Mutations in an antibody Fv designed against a RelE/ParE family toxin

A tyrosine, set on a helix between a hydrophobic patch and a pair of glutamates, marked the site studied on this target, a type II toxin-antitoxin RelE/ParE family toxin from an unclassified Sulfuricurvum. All structures and binding outcomes described here were computed, not measured.

Target sequence: MKIKFDPEFLYLLTEQIEVIALDKPKAAKAFKQEFFEKCRSLGEMPYRCRKSIYYDDNNVRDMIYKGYTVVYVIREDEIVILSLINHQNFNSGSIEL

Starting Fv: VH: EVQLQESGPSLVKPSQTLSLTCSVTGDSITRRSWSWIRKFPGNKLEYMGYINKNGRTAYHPSLKSRISITRDTSKNQHYLQLSSVTTEDTATYYCANLRKGYWGEGTLVTVSA VL: DIVLTQSPATLSVTPGDSVSLSCRASQSIELLLHWYQQKSHESPRLLIKYAEYRYSGIPSRFSGSGSGTDFTLSINSVETEDFGMYFCQQAESVHTTFGGGTKLEIK

Modelled complex:
């Protein structure tokens, strides 16, 4: 299946990369590469991650990785990576589709 | 509407410190990261550094020994200081929020004896 | 630093022509490339974010494509207001860099 990235996810990912890079630039580069690889791996078994706790829709899934949640939606011929949530700093909030 | 305005001297002598102010209206500077970028004669753009919403900075390595970016949250302003300038530092200086695409009008600074 | 090489340096066209501007990165930057327009005596204007997403208020004749190292900005049916400089910017690293620019000029 084709993987597409919503600009909201890219905005949030790059924001987190900047935070990490201030102290650990090599870790920030690895973090970026690992997240893109993990997202691309979803094309193989899209339903393997649990149903999202943020949406009442079985096609919206949550992939947990390194203290982050990647929210994605499974469509007919594509997976769309919607958002990134940082649990270390997350108290409340909503993700809009 | 978010607006950015650079201000400061248009002429600086070699070896002096270039000091510029970015005044921000329509948003708090503690909510975003703010960058300084300069455009040389010949249209080359160079990123200089930024200050994030928490007041932490990152500078381009080529400038790290000469650059300082600071802020005053009560005035909603951030500042660029570039020490030991030469004629090669002649450029139009912009403050910007690169993530949202907000740019100031730019200010030309000429370094000349 | 990640080097961005833009080509051509100058592109001379007649209004109504369609054009493509190239930006090539020295290493993969995934989708983390932005396109700007800068007209004489103006500040840079953000056109495209993340290779392909038109920024708010940008006409649909502007589109972007590419990933990894090779990126293209396309202008379908150039209008007289489109002449000026075009820059790409990589957002891969905290030390962002800009391409050398393409000048779009009237022929």
């Amino acid at each position: 299946m084709k993987i597409k990235f919503d600009p909201e996810f890219l905005y949030l990912l790059t924001e987190q990369i900047e935070v990490i890079a201030l102290d650990k630039p090599k870790a920030a580069k690895a973090f970026k590469q690992e997240f893109f690889e993990k997202c691309r791996s979803l094309g193989e078994m899209p339903y393997r991650c649990r149903k999202s706790i943020y949406y009442d829709d079985n096609n919206v899934r949550d992939m947990i990785y390194k203290g982050y949640t990647v929210v994605y939606v499974i469509r007919e011929d594509e997976i769309v990576i919607l958002s990134l949530i940082n649990h270390q700093n997350f108290n409340s909030g909503s993700i809009e589709l | 509407e978010v607006q950015l305005q650079e201000s400061g001297p248009s002429l600086v002598k070699p070896s002096q410190t270039l000091s510029l102010t970015c005044s921000v209206t329509g948003d708090s500077i503690t909510r975003r990261s703010w960058s300084w970028i300069r455009k040389f004669p010949g249209n080359k753009l160079e990123y200089m550094g930024y200050i994030n919403k928490n007041g932490r900075t990152a500078y381009h390595p080529s400038l790290k020994s000469r650059i300082s970016i600071t802020r005053d949250t009560s005035k909603n302003q951030h500042y660029l200081q570039l020490s030991s300038v030469t004629t090669e530092d002649t450029a139009t200086y912009y403050c910007a929020n690169l993530r949202k695409g907000y740019w100031g009008e730019g200010t030309l600074v000429t370094v000349s004896a | 630093d990640i080097v961005l090489t833009q080509s051509p340096a100058t592109l001379s066209v007649t209004p109504g022509d369609s054009v493509s501007l190239s930006c090539r990165a020295s290493q993969s930057i995934e989708l983390l490339l932005h396109w700007y327009q800068q007209k004489s005596h103006e500040s840079p204007r953000l056109l495209i974010k993340y290779a392909e997403y038109r920024y708010s208020g940008i006409p649909s004749r502007f589109s972007g494509s590419g990933s990894g190292t090779d990126f293209t900005l396309s202008i379908n049916s150039v209008e007289t207001e489109d002449f000026g400089m075009y820059f790409c910017q990589q957002a891969e690293s905290v030390h962002t860099t800009f391409g050398g620019g393409t000048k779009l000029e009237i022929k």

Heavy chain (HC) and light chain (LC) residues were numbered sequentially along each chain. At the start, LC L31, Y50 and Y53 covered the patch formed by target F5, P7, L10 and Y11. HC R99 lay along target Y11, T14 and E15 and paired with E18. Further salt bridges joined HC R56 to target D23, LC E30 to target R40 and LC E92 to target K32. This Fv was the first working design.

(1) HC A58V with LC L31H, Y53P and A91I was predicted to be very harmful. No reliable pose emerged, so the cause could only be inferred. Proline removed the CDR-L2 tyrosine that had rested on target P7 and hydrogen-bonded to the F5 backbone, while histidine made the neighbouring contact with target F5 more polar.

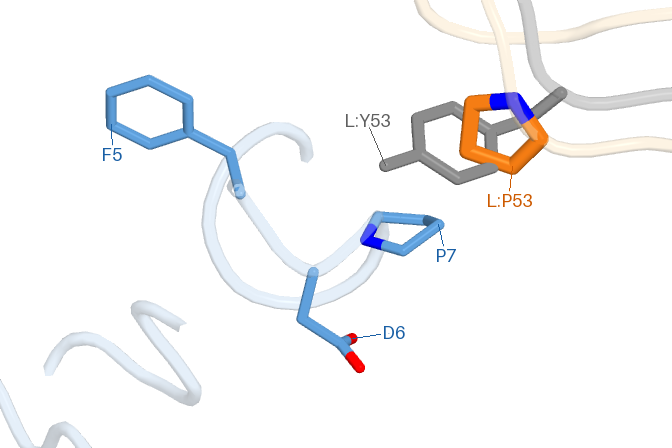
LC Y53P near target F5, D6 and P7, with the old side chain in gray, the new in orange and target residues in blue. Throughout, dashed lines are the polar contacts of just the one model drawn; the description keeps to bonds found in a majority of the models.

(2) LC S28R, E92Q and V94K came out far behind in the prediction. The Fv could not be placed with confidence. LC E92 had paired with target K32, and neutralising it while adding two positive charges may have suited this basic part of the site poorly.

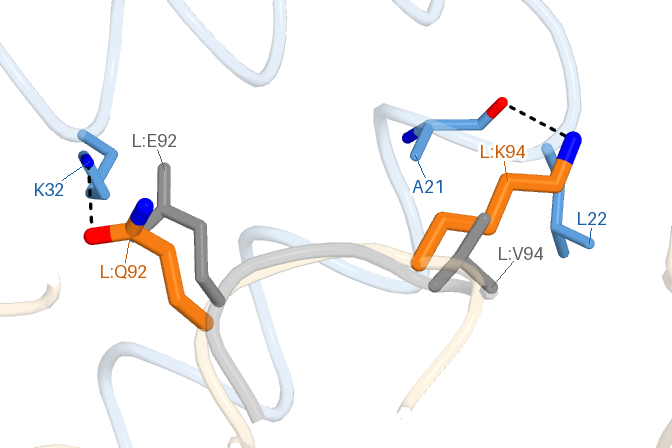
LC E92Q and V94K with target A21, L22 and K32.

(3) With HC K100V and LC E30D and Y53I, the modelled interaction became much weaker. The pose was uncertain. In CDR-L1, E30 had lain against target F36 and reached R40, a span the shorter aspartate might not cover. Loss of the LC Y53 ring could also have contributed.

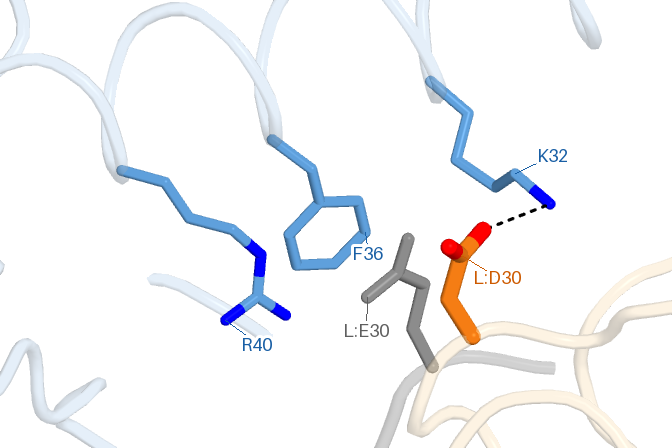
LC E30D with target K32, F36 and R40.

(4) HC R32S and R99H with LC Y53F and A91R were predicted to be harmless, with no gain, and were not kept. HC H99 hydrogen-bonded to target E18, while LC R91 took over the salt bridge, possibly compensating. LC F53 stayed on target P7 without the bond to the F5 backbone, so its hydroxyl appeared dispensable in this combination.

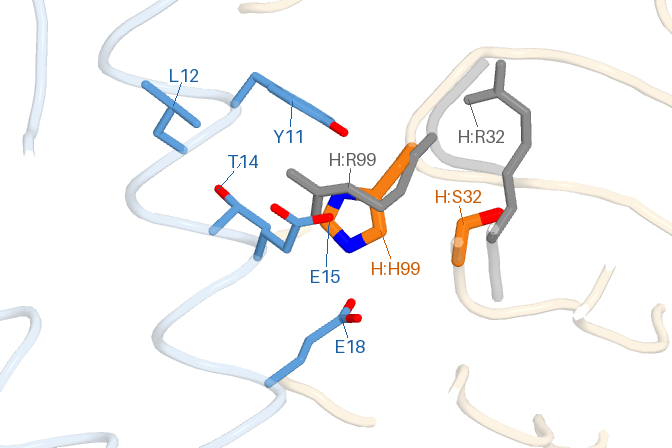
HC R99H and R32S with target Y11, T14, E15 and E18.

(5) LC S28N, Y50R and Y53R were expected to hurt badly. No dependable complex was obtained. The two CDR-L2 tyrosines had covered target P7, L10 and Y11 and bonded to the backbone, and flexible, charged arginines were probably poor substitutes on this largely nonpolar surface.

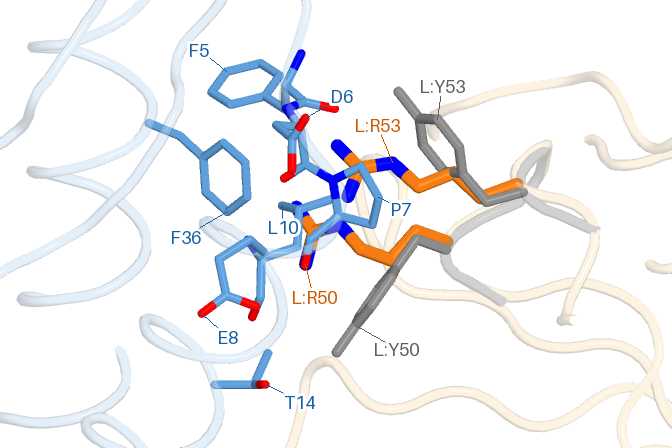
LC Y50R and Y53R, laid onto the earlier design's pose, with target F5, P7 and L10.

(6) HC R32D, R99L and K100R with LC E92S came out ahead in the prediction and became the working design. In CDR-H3, L99 gave up arginine's hydrogen bonds and its salt bridge to target E18 but still lay against Y11 and T14. HC D32 and R100 both gained hydrogen bonds to target Y11, and LC S92 replaced the salt bridge to target K32 with a hydrogen bond. Closer engagement of target Y11 may have outweighed the lost ion pairs and the like charges of HC D32 and target E15, though no mutation was tested alone.

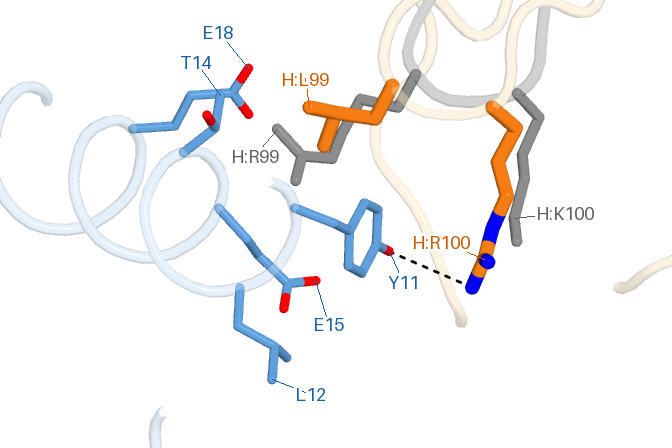
HC R99L and K100R with target Y11, T14, E15 and E18.

(7) HC R31S and N54D with LC S92G left the modelled interaction about unchanged and were not adopted. Neither HC position made steady contact. Glycine lost the hydrogen bond to target K32, perhaps offset as LC S28 and L32 engaged that lysine and LC Q27 bonded to target K29.

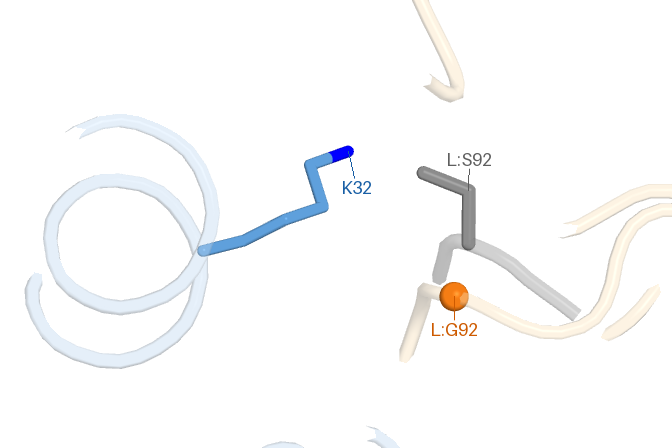
LC S92G with target K32.

(8) LC E30V, A91Q and S92Q were predicted to be strongly harmful. No trustworthy pose was found. Valine could not reproduce the salt bridge from LC E30 to target R40, a plausible cause, although the two CDR-L3 glutamines could not be excluded.

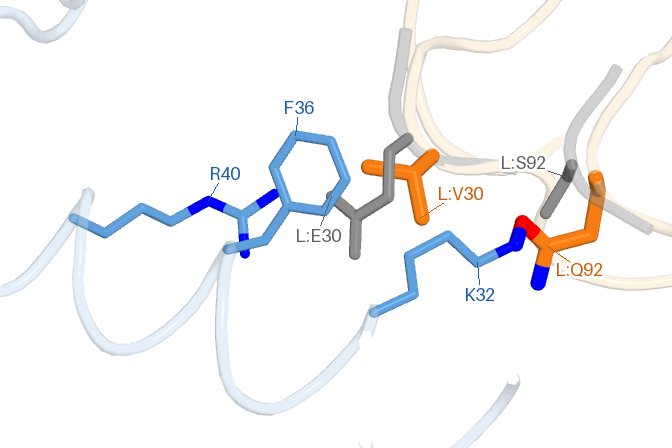
LC E30V and S92Q with target K32, F36 and R40.

(9) HC L99T and R100Y with LC L31R and S92V fell far behind in the prediction. The Fv moved to another surface, where HC Y100 met target I85 and LC R31 paired with target E78 beside the like-charged R75. Losing the leucines that had covered target F5, Y11 and T14 may have undermined the original pose.

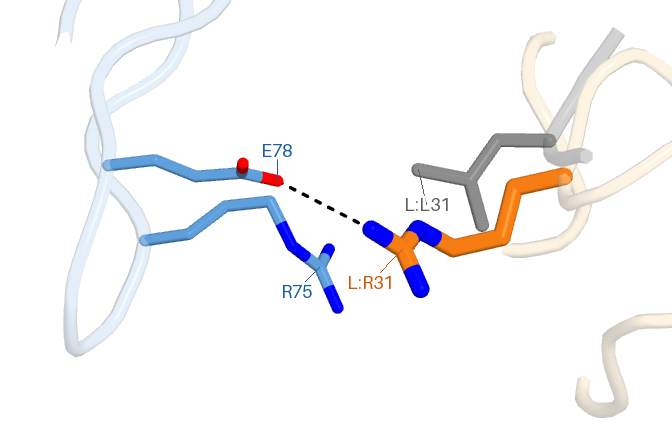
LC L31R with target R75 and E78, the old binder laid onto the new pose.

(10) The modelled interaction weakened greatly with HC R56K and LC L32M and Y50F. In CDR-H2, K56 still touched target L22 but no longer paired with D23. LC F50 kept its ring contacts but lost the bond to the target Y11 backbone, while LC M32 added contact with target L13. Since packing survived, the missing polar bonds were a likely explanation.

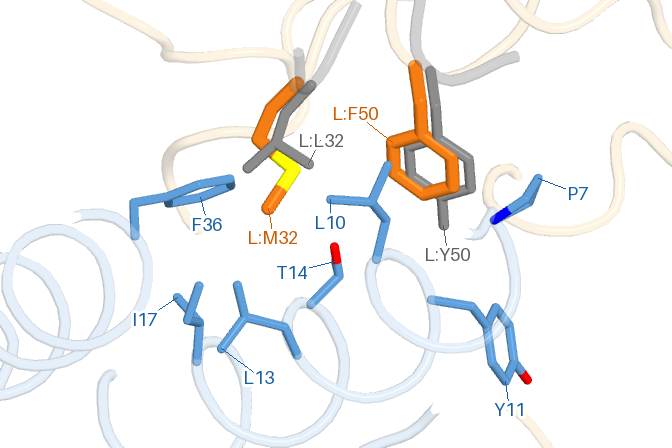
LC Y50F and L32M with target P7, L10, Y11, L13 and F36.

(11) HC S33Q and K53R with LC Y53W and V94W were expected to hurt considerably. The contacts did not explain the size of the loss. HC Q33 gained a hydrogen bond to target E18, HC R53 kept the salt bridge to target E15, and the tryptophans stayed on target P7 and A21. The bond to the target F5 backbone disappeared, but variant 4 had tolerated that.

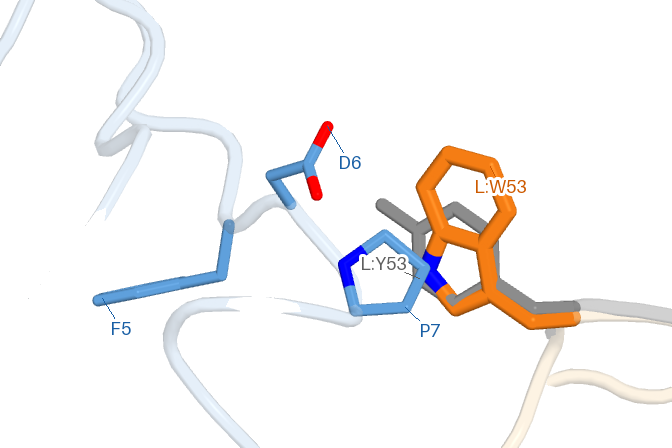
LC Y53W with target F5, D6 and P7.

(12) For LC Q27E, L32G and S92F, the predicted harm was large. LC E27 gained a salt bridge to target K29, and LC F92 lay against target K32 and F36. However, glycine removed leucine's contact with target F36, and LC Y50 lost both target P7 and its bond to the Y11 backbone. Shifting bulk between the loops may have unsettled CDR-L2.

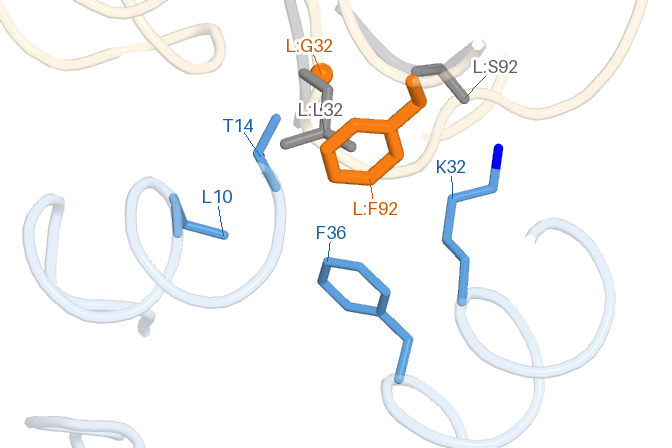
LC S92F and L32G with target L10, T14, K32 and F36.

(13) HC K53Y with LC Y50M and Y53I made the modelled interaction far weaker. The pose was unresolved. The mutations removed the charge that paired with target E15 and both CDR-L2 rings, hinting that hydrophobicity alone might not suffice around target P7.

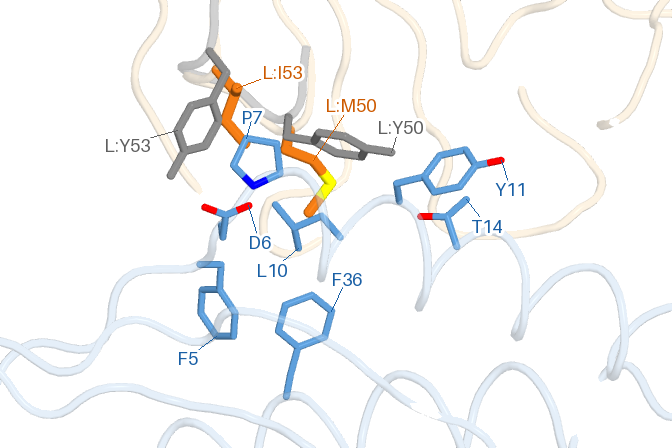
LC Y53I and Y50M, laid onto the earlier design's pose, with target F5, P7, L10 and Y11.

(14) HC R100K with LC A91L, S92D and S93D came out about level in the prediction, and the working design stood. HC K100 stayed against target Y11 without the hydrogen bond, while LC D92 restored a salt bridge to target K32, possibly an even trade. LC L91 only grazed target T14, and LC D93 made no lasting contact.

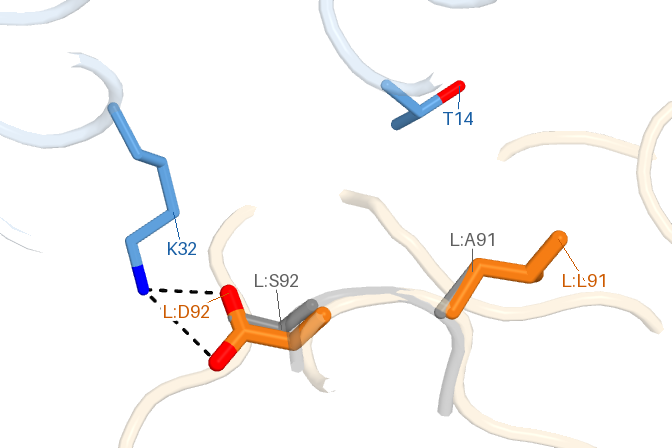
LC S92D and A91L with target T14 and K32.

(15) LC I29L, V94I and T96K were predicted to be helpful and entered the working design. In CDR-L3, I94 extended valine's contact with target A21 to E18 and L22, and K96 supplied the salt bridge that target E18 had lost in variant 6. LC L29 only brushed target K32, to which LC S28 gained a backbone hydrogen bond. The CDR-L3 contacts plausibly outweighed the loss of the bond from HC R100 to target Y11, but individual effects were not separated.

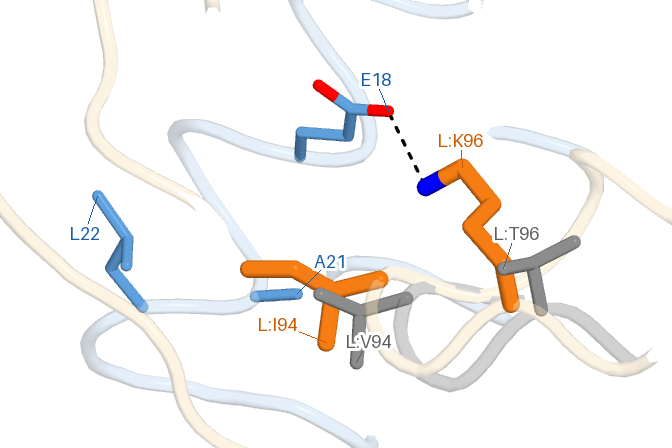
LC V94I and T96K with target E18, A21 and L22.

(16) LC L32M, S92Q and I94L came out far behind the new working design in the prediction. LC M32 touched target F36 instead of L10, and the backbone bond between LC S28 and target K32 vanished, while LC Q92 and L94 kept their partners. These modest changes did not readily explain so large a drop.

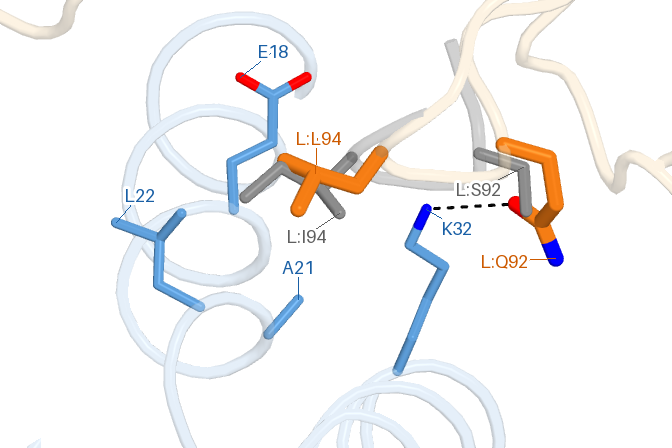
LC I94L and S92Q with target E18, A21, L22 and K32.

Variant 15 was the best design overall, far ahead of the start in the prediction and with a confidently modelled interface. It carried HC R32D, R99L and K100R and LC I29L, E92S, V94I and T96K.

Final Fv: VH: EVQLQESGPSLVKPSQTLSLTCSVTGDSITRDSWSWIRKFPGNKLEYMGYINKNGRTAYHPSLKSRISITRDTSKNQHYLQLSSVTTEDTATYYCANLLRGYWGEGTLVTVSA VL: DIVLTQSPATLSVTPGDSVSLSCRASQSLELLLHWYQQKSHESPRLLIKYAEYRYSGIPSRFSGSGSGTDFTLSINSVETEDFGMYFCQQASSIHKTFGGGTKLEIK

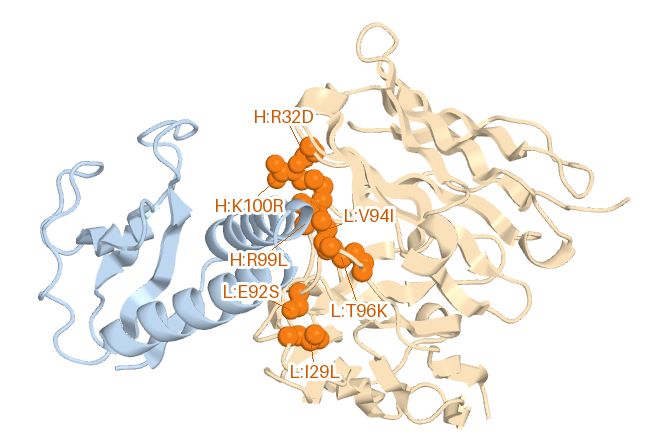
The whole final complex, with the target in pale blue, the binder in pale orange and side chains that differ from the start as orange spheres.

The predictions favored a binder that covered the target's nonpolar surfaces and paired the charges around them. Target F5, P7, L10, Y11 and T14 were best served by leucines at LC 31, LC 32 and HC 99, a tyrosine with its backbone hydrogen bond at LC 50, and tyrosine or perhaps phenylalanine at LC 53. Isoleucine at LC 94 suited target A21 and L22. The favored charges were HC K53, LC K96 and HC R56 opposite target E15, E18 and D23, respectively, and LC E30 opposite target R40. Beside target K32, LC 92 accepted small or acidic side chains.

The predictions disfavored variants with nonaromatic residues at LC 50 or 53, polar residues at LC 31, methionine or glycine at LC 32, or glutamine or hydrophobic residues at LC 92. Even conservative changes to LC E30, LC Y50 and HC R56 accompanied large predicted losses. Because mutations always came in groups, each of these preferences remained an inference.